Q: Which surface of the target, a DUF5615 domain-containing protein, does this antibody Fv cover?

Target sequence: MTRDNHEFTALYIKLYFDEDVSRKIMVNLRNRGYNVLHACEAEMLEKEDHEQLEFAIGQGRTVVTHNRDDFKELHKQYLDSERGHYGIIIAKRRRDNEIVIAKLLDLLNKVTASEIKSQLRYL

Starting antibody: VH: QVQLVQSGAEVKKPGASVKVSCKASGYTNFIYLINWMRQAPGQGLEWMGWIMNRSGQTTYADKFQGRVTFTLDTSISTAYMELSRLRSDDTAVYYCARAELHQPLLFEYWGQGTLVTVSS VL: DVVMTQSPLSLPVTLGQPASISCRSSQSLLHSNGVTYLHWYLQKPGQSPQLLIYLVSKRASGVPDRFSGSGSGTDFTLKISRVEAEDVGVYYCMQGLQYPATFGQGTKLEIK

Structure prediction before any mutation:
């Protein structure tokens, strides 16, 4: 049994940012100690949305994306086929990254990994 | 403003139990962990474990497993630490401290401490 | 358990002079996520501990910039560029990587 305090994935949300989410947001959250992986770091640039979601599932990570329509449809398809995921967060695209950061921080302080599992949340 | 206020000092006999309270204020709708530490007179700090304020999930240091119990009263934003079968070497100041969920072992806010004296 | 070793344990310093405190861990505090989980606390006389530096080098809110932290892996340093009277107290390093959290023995800073 591992004793690492960061292995409780059921406790806190681990994030995966698809390519449309700013790397500056990822860097900000990582500097605060959050567990964040970006598509550019995972060599997942230009992969299809379903591939992004499957990668995040394999990592036990919650997807953050600006792509509302495609990920909403994927979420519905996964629920209909009784396939789970570790959560999808749809963030409105904004010029000011600080707005997205503030909304992500609020969510991360109010929602556990188990509570967001197989859920769709809007920011 | 986040604040943690602990119950007052206690004097106990060996073999008794003690229950220390830690009342949180400020951002109590956030998920956070209440960690417990103790400091024997003239000694350093020792971590005892934590409780999550929403679910009541706990983690205890192995040294205290079986003797310490953490509980919550969410209606008053208060965490409790109960230590049983007290010994004289349990004499210490007991602290609660608040941590964010993603950094459960980073103690950003501390209570004022509660002296527990165990003597015959 | 991760053992945290501080030196010196007693640190008398002349006002206005620099001070340096060393902390060594028995194993690396670098996590595979790239973050190093090393923190510093100050316990002023008669008070509870307060967070001073987190994640090696980040100052907690309200901490003056004369305090700085550095290091990597197993070796860490807290520096005070010019010691002031309010800096008196016991300094603890702590690792937050693994359960149980573990503290150094403390370094008592005094004005001589």
């Amino acid at each position: 049994m591992t004793r690492d305090n960061h292995e409780f994935t059921a406790l806190y949300i681990k994030l995966y940012f698809d390519e449309d989410v700013s790397r500056k947001i990822m860097v900000n959250l990582r500097n605060r100690g959050y567990n964040v992986l970006h598509a550019c770091e995972a060599e997942m640039l230009e992969k299809e949305d379903h591939e992004q979601l499957e990668f995040a599932i394999g990592q036990g990570r919650t997807v953050v994306t600006h792509n509302r329509d495609d990920f909403k449809e994927l979420h519905k398809q996964y629920l209909d086929s009784e396939r789970g995921h570790y959560g999808i967060i749809i963030a409105k695209r904004r010029r000011d990254n600080e707005i997205v950061i503030a909304k992500l921080l609020d969510l991360l302080n109010k929602v556990t990994a188990s509570e967001i599992k197989s859920q769709l949340r809007y920011l | 403003q986040v604040q943690l206020v602990q119950s007052g000092a206690e004097v106990k006999k060996p073999g008794a139990s003690v229950k220390v309270s830690c009342k949180a204020s400020g951002y109590t709708n956030f998920i956070y962990l209440i960690n417990w530490m103790r400091q024997a007179p003239g000694q350093g700090l020792e971590w005892m474990g934590w409780i999550m304020n929403r679910s009541g999930q706990t983690t205890y240091a192995d040294k205290f497993q079986g003797r310490v119990t953490f509980t919550l009263d969410t209606s008053i934003s208060t965490a409790y630490m109960e230590l049983s079968r007290l010994r004289s070497d349990d004499t210490a100041v007991y602290y609660c401290a608040r941590a964010e969920l993603h950094q459960p072992l980073l103690f950003e806010y501390w209570g004022q401490g509660t002296l527990v004296t165990v003597s015959s | 358990d991760v053992v945290m070793t501080q030196s010196p344990l007693s640190l008398p310093v002349t006002l206005g002079q620099p001070a340096s405190i060393s902390c060594r861990s028995s194993q690396s505090l670098l996590h595979s996520n790239g973050v190093t989980y090393l923190h510093w606390y100050l316990q002023k006389p008669g008070q509870s501990p307060q967070l001073l530096i987190y994640l090696v080098s980040k100052r907690a809110s309200g901490v003056p910039d004369r305090f700085s932290g550095s290091g990597s892996g197993t070796d860490f340093t807290l520096k005070i560029s010019r010691v002031e009277a309010e800096d008196v107290g016991v300094y603890y390093c702590m690792q937050g990587l693994q359960y149980p959290a573990t503290f150094g023995q403390g370094t008592k800073l005094e004005i001589k």

A: It covers the N-terminal loop, a neighboring loop and a partly helical stretch near the C-terminus. The light chain holds target Arg3 to His6, while the heavy chain mainly covers target Leu11, Tyr12, Arg32 to Tyr34, and Asn109 to Glu115. Numbering runs sequentially along each chain and follows no antibody scheme. All structures and binding outcomes here are computed rather than measured.

Q: What comes of changing heavy-chain asparagine 29 to serine and serine 55 to aspartate?

A: Computed binding goes up, and this mutant becomes the current lead. Position 29 only grazes target Lys110 with either residue, and position 55 has no lasting target contact before or after, so the contacts don't explain the gain.

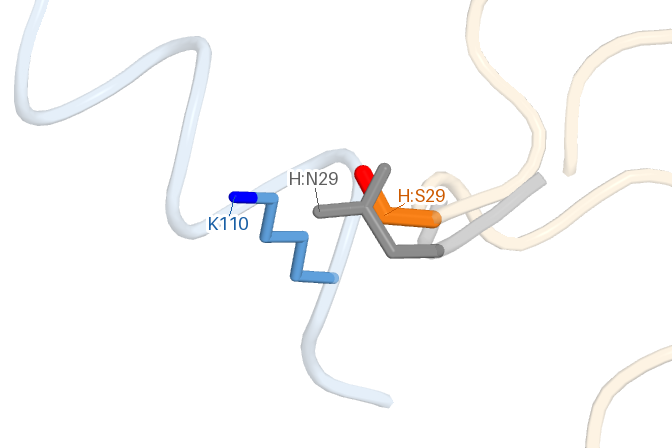
Heavy-chain asparagine 29 to serine beside target Lys110, with the old side chain gray, the new one orange and the target blue. In every panel, a dashed line is a polar contact in that particular model; the description keeps to bonds found in a majority of the models.

Q: What about heavy-chain phenylalanine 30 to glutamine, with light-chain glycine 96 to threonine and tyrosine 99 to phenylalanine?

A: Together they send computed binding up, and all three carry forward. Light-chain Thr96 keeps the backbone hydrogen bond to target Asn5 and adds one to His6. Light-chain Phe99 still holds target Arg3 but no longer rests against Asn5. Heavy-chain Gln30 gives up the ring's packing against target Asn109 and Lys110, and its neighbor Ile31 loses a backbone bond to Asn109. No single change can take the credit.

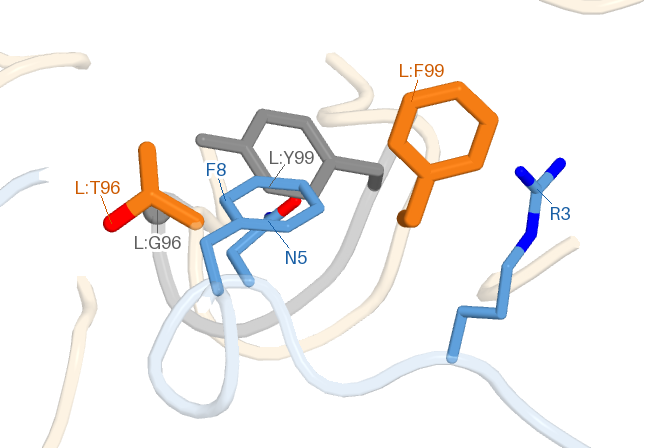
Light-chain tyrosine 99 to phenylalanine and glycine 96 to threonine near target Arg3, Asn5 and Phe8, with the old binder overlaid on the new pose.

Q: And heavy-chain methionine 52 to valine and aspartate 55 to tyrosine, plus light-chain phenylalanine 99 to aspartate?

A: Computed binding goes down sharply, so the current lead stays. Heavy-chain Tyr55 gains a hydrogen bond to target Glu115, but the shorter Val52 no longer reaches target Thr112. Light-chain Asp99 lets go of target Arg3 and meets Met1 as the antibody shifts. Heavy-chain Asp62 also loses its salt bridge to that arginine, whose release may be part of the cost.

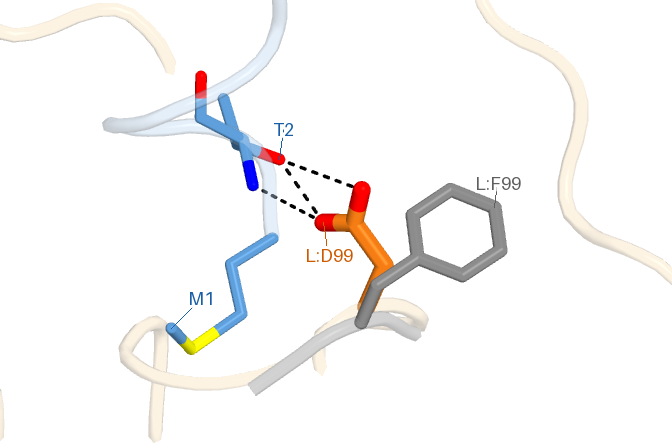
Light-chain phenylalanine 99 to aspartate near target Met1 and Thr2, with the old binder overlaid on the new pose.

Q: What does heavy-chain glutamine 30 to phenylalanine do alone?

A: With this reversal computed binding goes up, giving a new current lead. Where glutamine only brushed target Lys110, the ring lies against both Asn109 and Lys110. Heavy-chain Ile31 regains its backbone bond to target Asn109 and its contact with Val111. The ring probably seats this loop on the helix end, which suggests that the earlier triple mutant improved despite its glutamine.

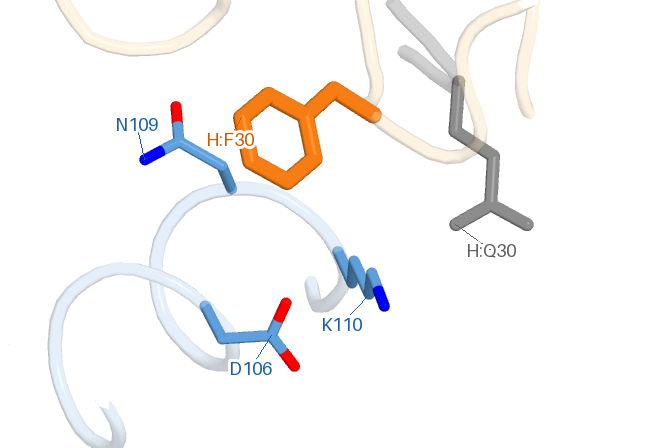
Heavy-chain glutamine 30 to phenylalanine beside target Asp106, Asn109 and Lys110.

Q: How does heavy-chain leucine 101 to tyrosine fare?

A: It takes computed binding far down. Tyrosine keeps leucine's contacts with target Leu11 and Tyr12, hydrogen bonds to their backbone and reaches Thr112. Yet the antibody moves, and hydrogen bonds to target Gly33 and Asp4 disappear. The larger ring seems to fit only at the expense of contacts elsewhere.

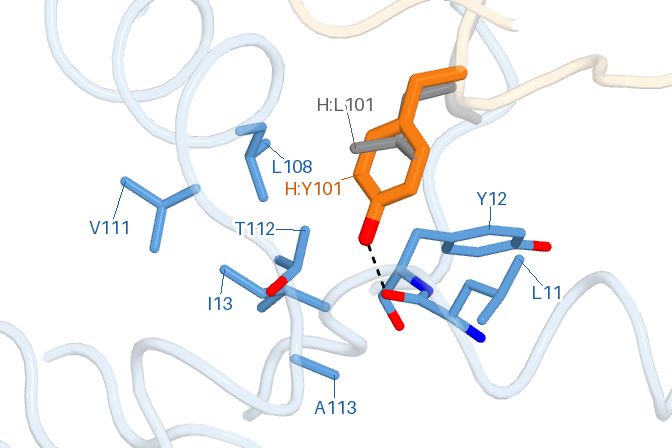
Heavy-chain leucine 101 to tyrosine among target residues including Leu11, Tyr12 and Thr112.

Q: And heavy-chain leucine 101 to lysine?

A: Again computed binding goes down steeply. Lysine leaves target Leu11 and Tyr12, hardly reaching Asn109, and the pose changes. A charged tip is probably a poor match for the nonpolar patch that leucine covers.

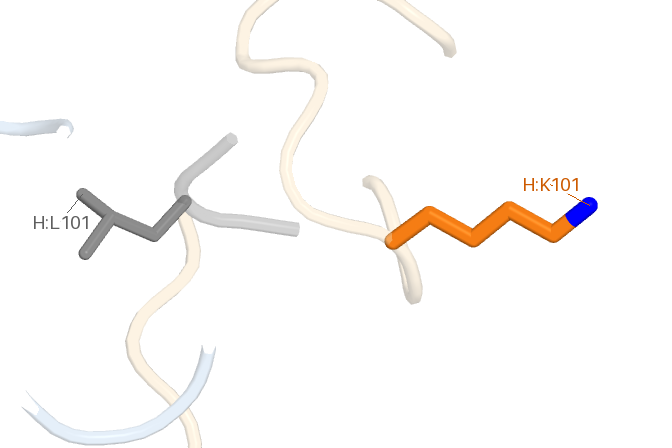
Heavy-chain leucine 101 to lysine, with the old binder overlaid on the new pose and no target residue near enough to draw.

Q: What happens with heavy-chain leucine 33 to valine and arginine 54 to glutamine?

A: Computed binding goes down a long way, and the mutant cannot be placed reliably on the target. In the current lead, heavy-chain Leu33 only skims target Leu11, whereas Arg54 forms a salt bridge with target Glu115 and a hydrogen bond to the Lys110 backbone. Losing the arginine is the likelier cause, though the pair doesn't isolate it.

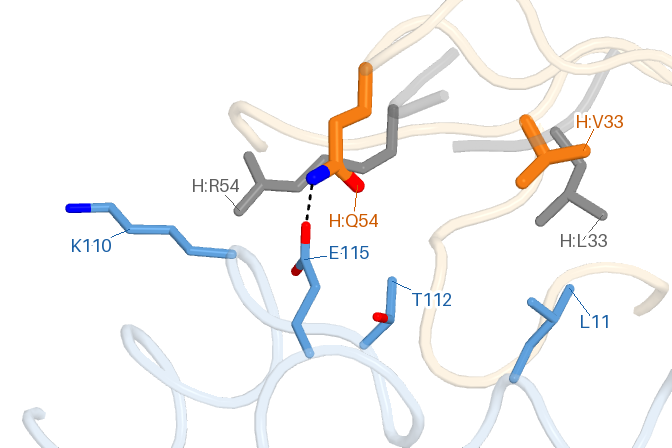
Heavy-chain arginine 54 to glutamine and leucine 33 to valine, with target Leu11, Lys110, Thr112 and Glu115.

Q: How about heavy-chain serine 29 to phenylalanine with light-chain threonine 96 to glycine?

A: The pair drives computed binding far down, leaving no trustworthy pose. Heavy-chain Ser29 had only a glancing contact with target Lys110, while light-chain Thr96 bonded through its backbone to target Asn5 and His6. Added bulk or flexibility could matter, but the starting antibody is modelled in place with that glycine, so glycine alone is an unconvincing explanation.

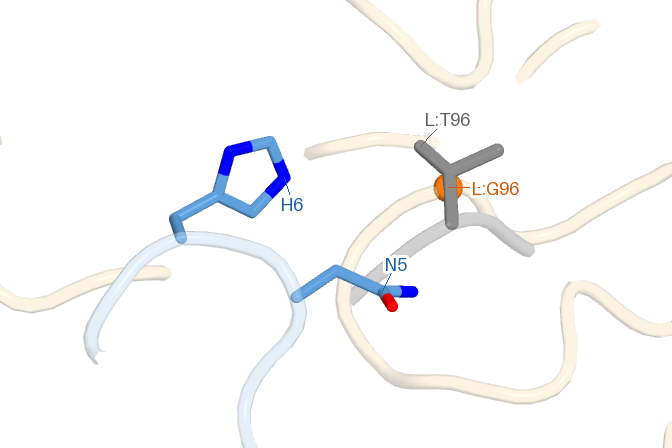
Light-chain threonine 96 to glycine near target Asn5 and His6, with the mutant overlaid on the earlier pose.

Q: And light-chain phenylalanine 99 to histidine?

A: Computed binding stays about level, and the current lead keeps phenylalanine. Histidine makes the same backbone bond and packing contact with target Arg3, suggesting that either flat ring can serve.

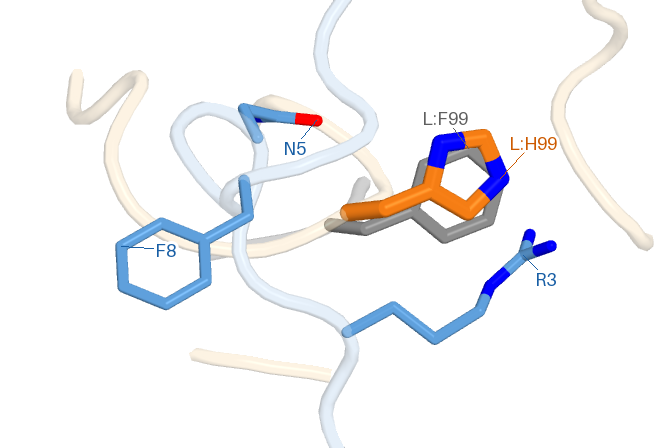
Light-chain phenylalanine 99 to histidine beside target Arg3, Asn5 and Phe8.

Q: What follows from heavy-chain arginine 54 to glycine with light-chain tyrosine 37 to arginine?

A: Computed binding goes down heavily, and no dependable complex emerges. Glycine has no side chain to pair with target Glu115, while the light-chain change replaces a ring lying against target His6 with a flexible, charged group. Either could contribute.

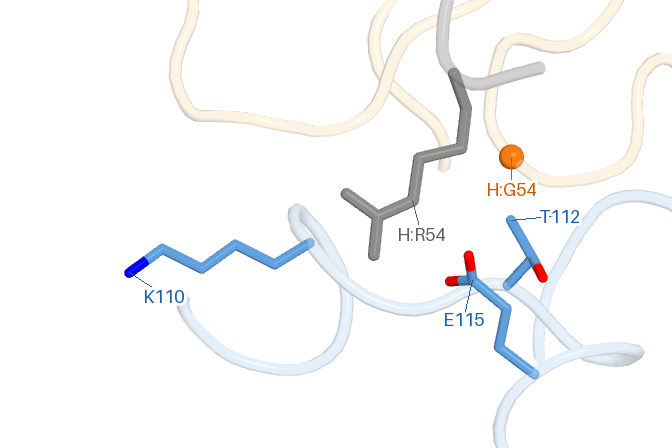
Heavy-chain arginine 54 to glycine with target Lys110, Thr112 and Glu115.

Q: What about heavy-chain isoleucine 31 to glutamate and light-chain leucine 97 to glutamine?

A: Here too computed binding goes far down, with the placement uncertain. Heavy-chain Ile31 had nestled against target Asn109, Lys110 and Val111, where burying a charge may be costly. Light-chain Leu97 had bonded to target Asn5 through its backbone, which glutamine could in principle preserve, but the two effects can't be separated.

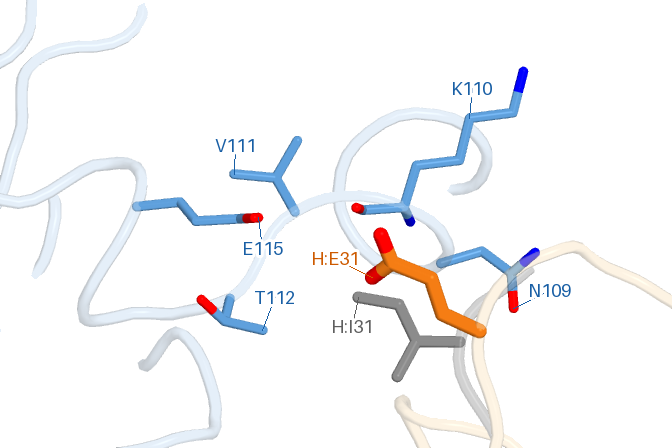
Heavy-chain isoleucine 31 to glutamate near target residues including Asn109, Lys110 and Val111.

Q: And heavy-chain arginine 54 to tryptophan and leucine 101 to isoleucine, with light-chain glutamine 98 to tryptophan?

A: This combination brings computed binding down sharply and yields no credible pose. It disturbs three sites at once: the salt bridge to target Glu115, the packing against target Leu11 and Tyr12, and light-chain Gln98's contacts with target Thr2 and Asn5. The blame can't be assigned.

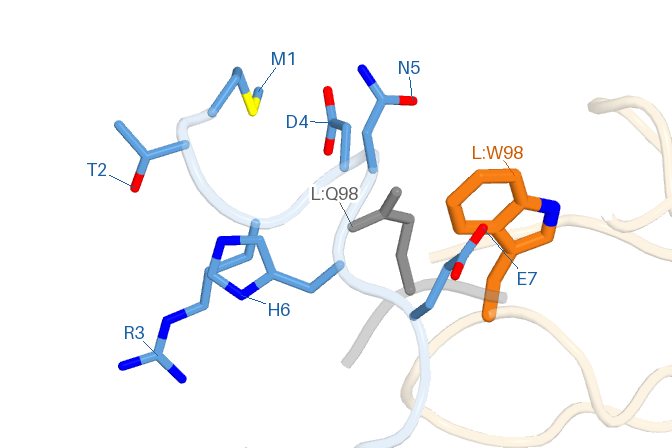
Light-chain glutamine 98 to tryptophan beside target Met1 through Glu7.

Q: How do heavy-chain isoleucine 31 to asparagine and proline 104 to serine fare alongside light-chain leucine 97 to tyrosine?

A: Computed binding goes down by a wide margin as the antibody repositions. Heavy-chain Asn31 hydrogen bonds to target Asn109 but lacks isoleucine's packing. Heavy-chain Ser104 trades proline's contacts with target Leu11 and Tyr12 for a backbone bond to Gly33, and light-chain Tyr97 loses the bond to target Asn5. New polar contacts apparently don't repay these losses.

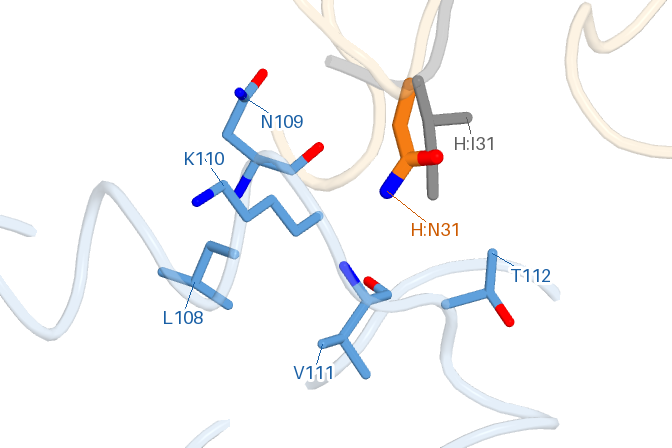
Heavy-chain isoleucine 31 to asparagine beside target Leu108 through Thr112.

Q: What does heavy-chain leucine 101 to tryptophan do?

A: It pushes computed binding far down. Tryptophan still covers target Leu11 and Tyr12 and adds a backbone bond to Tyr12, but heavy-chain Met52 loses target Thr112 and heavy-chain Gln103 loses target Gly33. Tyrosine causes those same losses, which points to crowding by large rings.

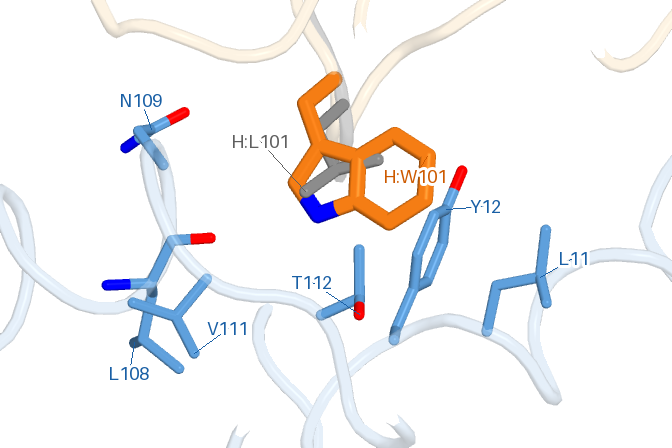
Heavy-chain leucine 101 to tryptophan among target residues including Leu11, Tyr12 and Thr112.

Q: And heavy-chain isoleucine 31 to histidine with light-chain threonine 96 to serine?

A: Computed binding goes down steeply. Light-chain Ser96 retains the bonds to target Asn5 and His6, so suspicion falls on heavy-chain His31. It contacts target Lys110 and Thr112 but loses Asn109 and Val111, while heavy-chain Arg54 loses its bond to the target backbone.

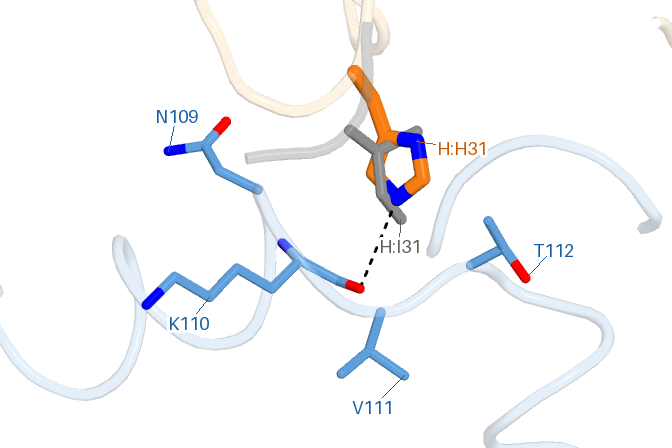
Heavy-chain isoleucine 31 to histidine beside target Asn109 through Thr112.

Q: What about heavy-chain arginine 54 to aspartate?

A: That change alone sends computed binding far down, with no reliable pose. A short, negative side chain would be expected to repel target Glu115 and cannot replace arginine's hydrogen bond to the Lys110 backbone. Every mutant lacking this arginine fares similarly, consistent with an anchoring role.

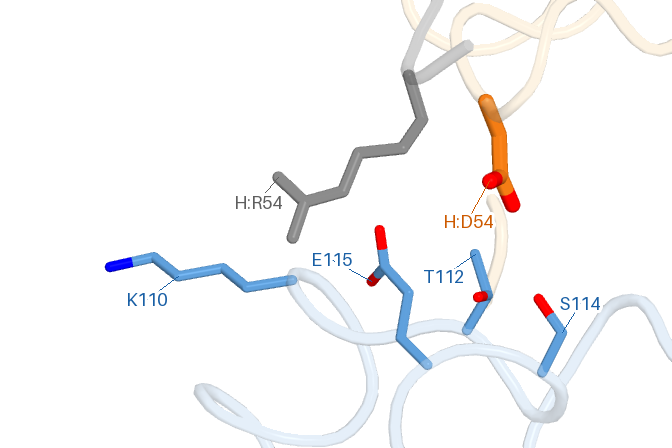
Heavy-chain arginine 54 to aspartate near target Lys110, Thr112, Ser114 and Glu115, with the mutant overlaid on the earlier pose.

Q: Which design comes out best overall?

A: It is the lead with heavy-chain Phe30 restored: VH: QVQLVQSGAEVKKPGASVKVSCKASGYTSFIYLINWMRQAPGQGLEWMGWIMNRDGQTTYADKFQGRVTFTLDTSISTAYMELSRLRSDDTAVYYCARAELHQPLLFEYWGQGTLVTVSS VL: DVVMTQSPLSLPVTLGQPASISCRSSQSLLHSNGVTYLHWYLQKPGQSPQLLIYLVSKRASGVPDRFSGSGSGTDFTLKISRVEAEDVGVYYCMQTLQFPATFGQGTKLEIK

It carries heavy-chain asparagine 29 to serine and serine 55 to aspartate, plus light-chain glycine 96 to threonine and tyrosine 99 to phenylalanine. Computed binding goes far up from the start, and the interface is predicted with confidence.

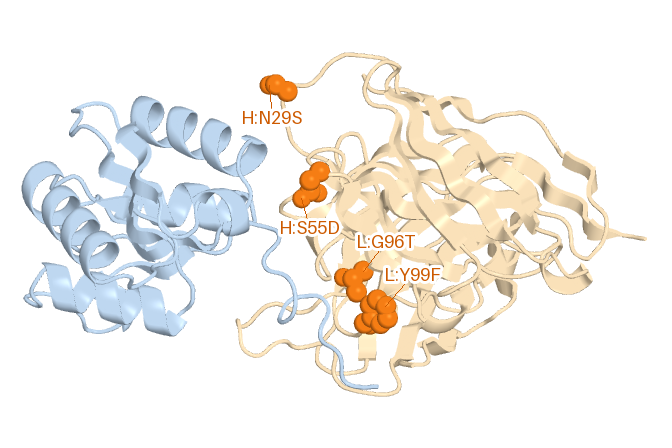
The whole final complex, with the target pale blue, the binder pale orange and side chains that differ from the start as orange spheres.

Q: So what does this target want from a binder?

A: The predictions favor nonpolar packing at two patches, with a positive charge alongside. Aromatic Phe30 and branched Ile31 of the heavy chain suit target Asn109 to Val111. Heavy-chain Leu101 and Pro104 cover target Leu11 and Tyr12, helped by heavy-chain Trp50, Met52 and His102, while heavy-chain Arg54 pairs with target Glu115. Light-chain residues 96 to 99 hold target Arg3 to His6 largely through backbone bonds, with threonine at 96 and a ring at 99 in the best design.

The predictions disfavor replacing heavy-chain Arg54 or putting a large ring or lysine at heavy-chain 101. Polar residues at heavy-chain 31 and aspartate at light-chain 99 also look unfavorable, though they appear only alongside other changes. An extra hydrogen bond seems worth little here when it displaces the surrounding contacts.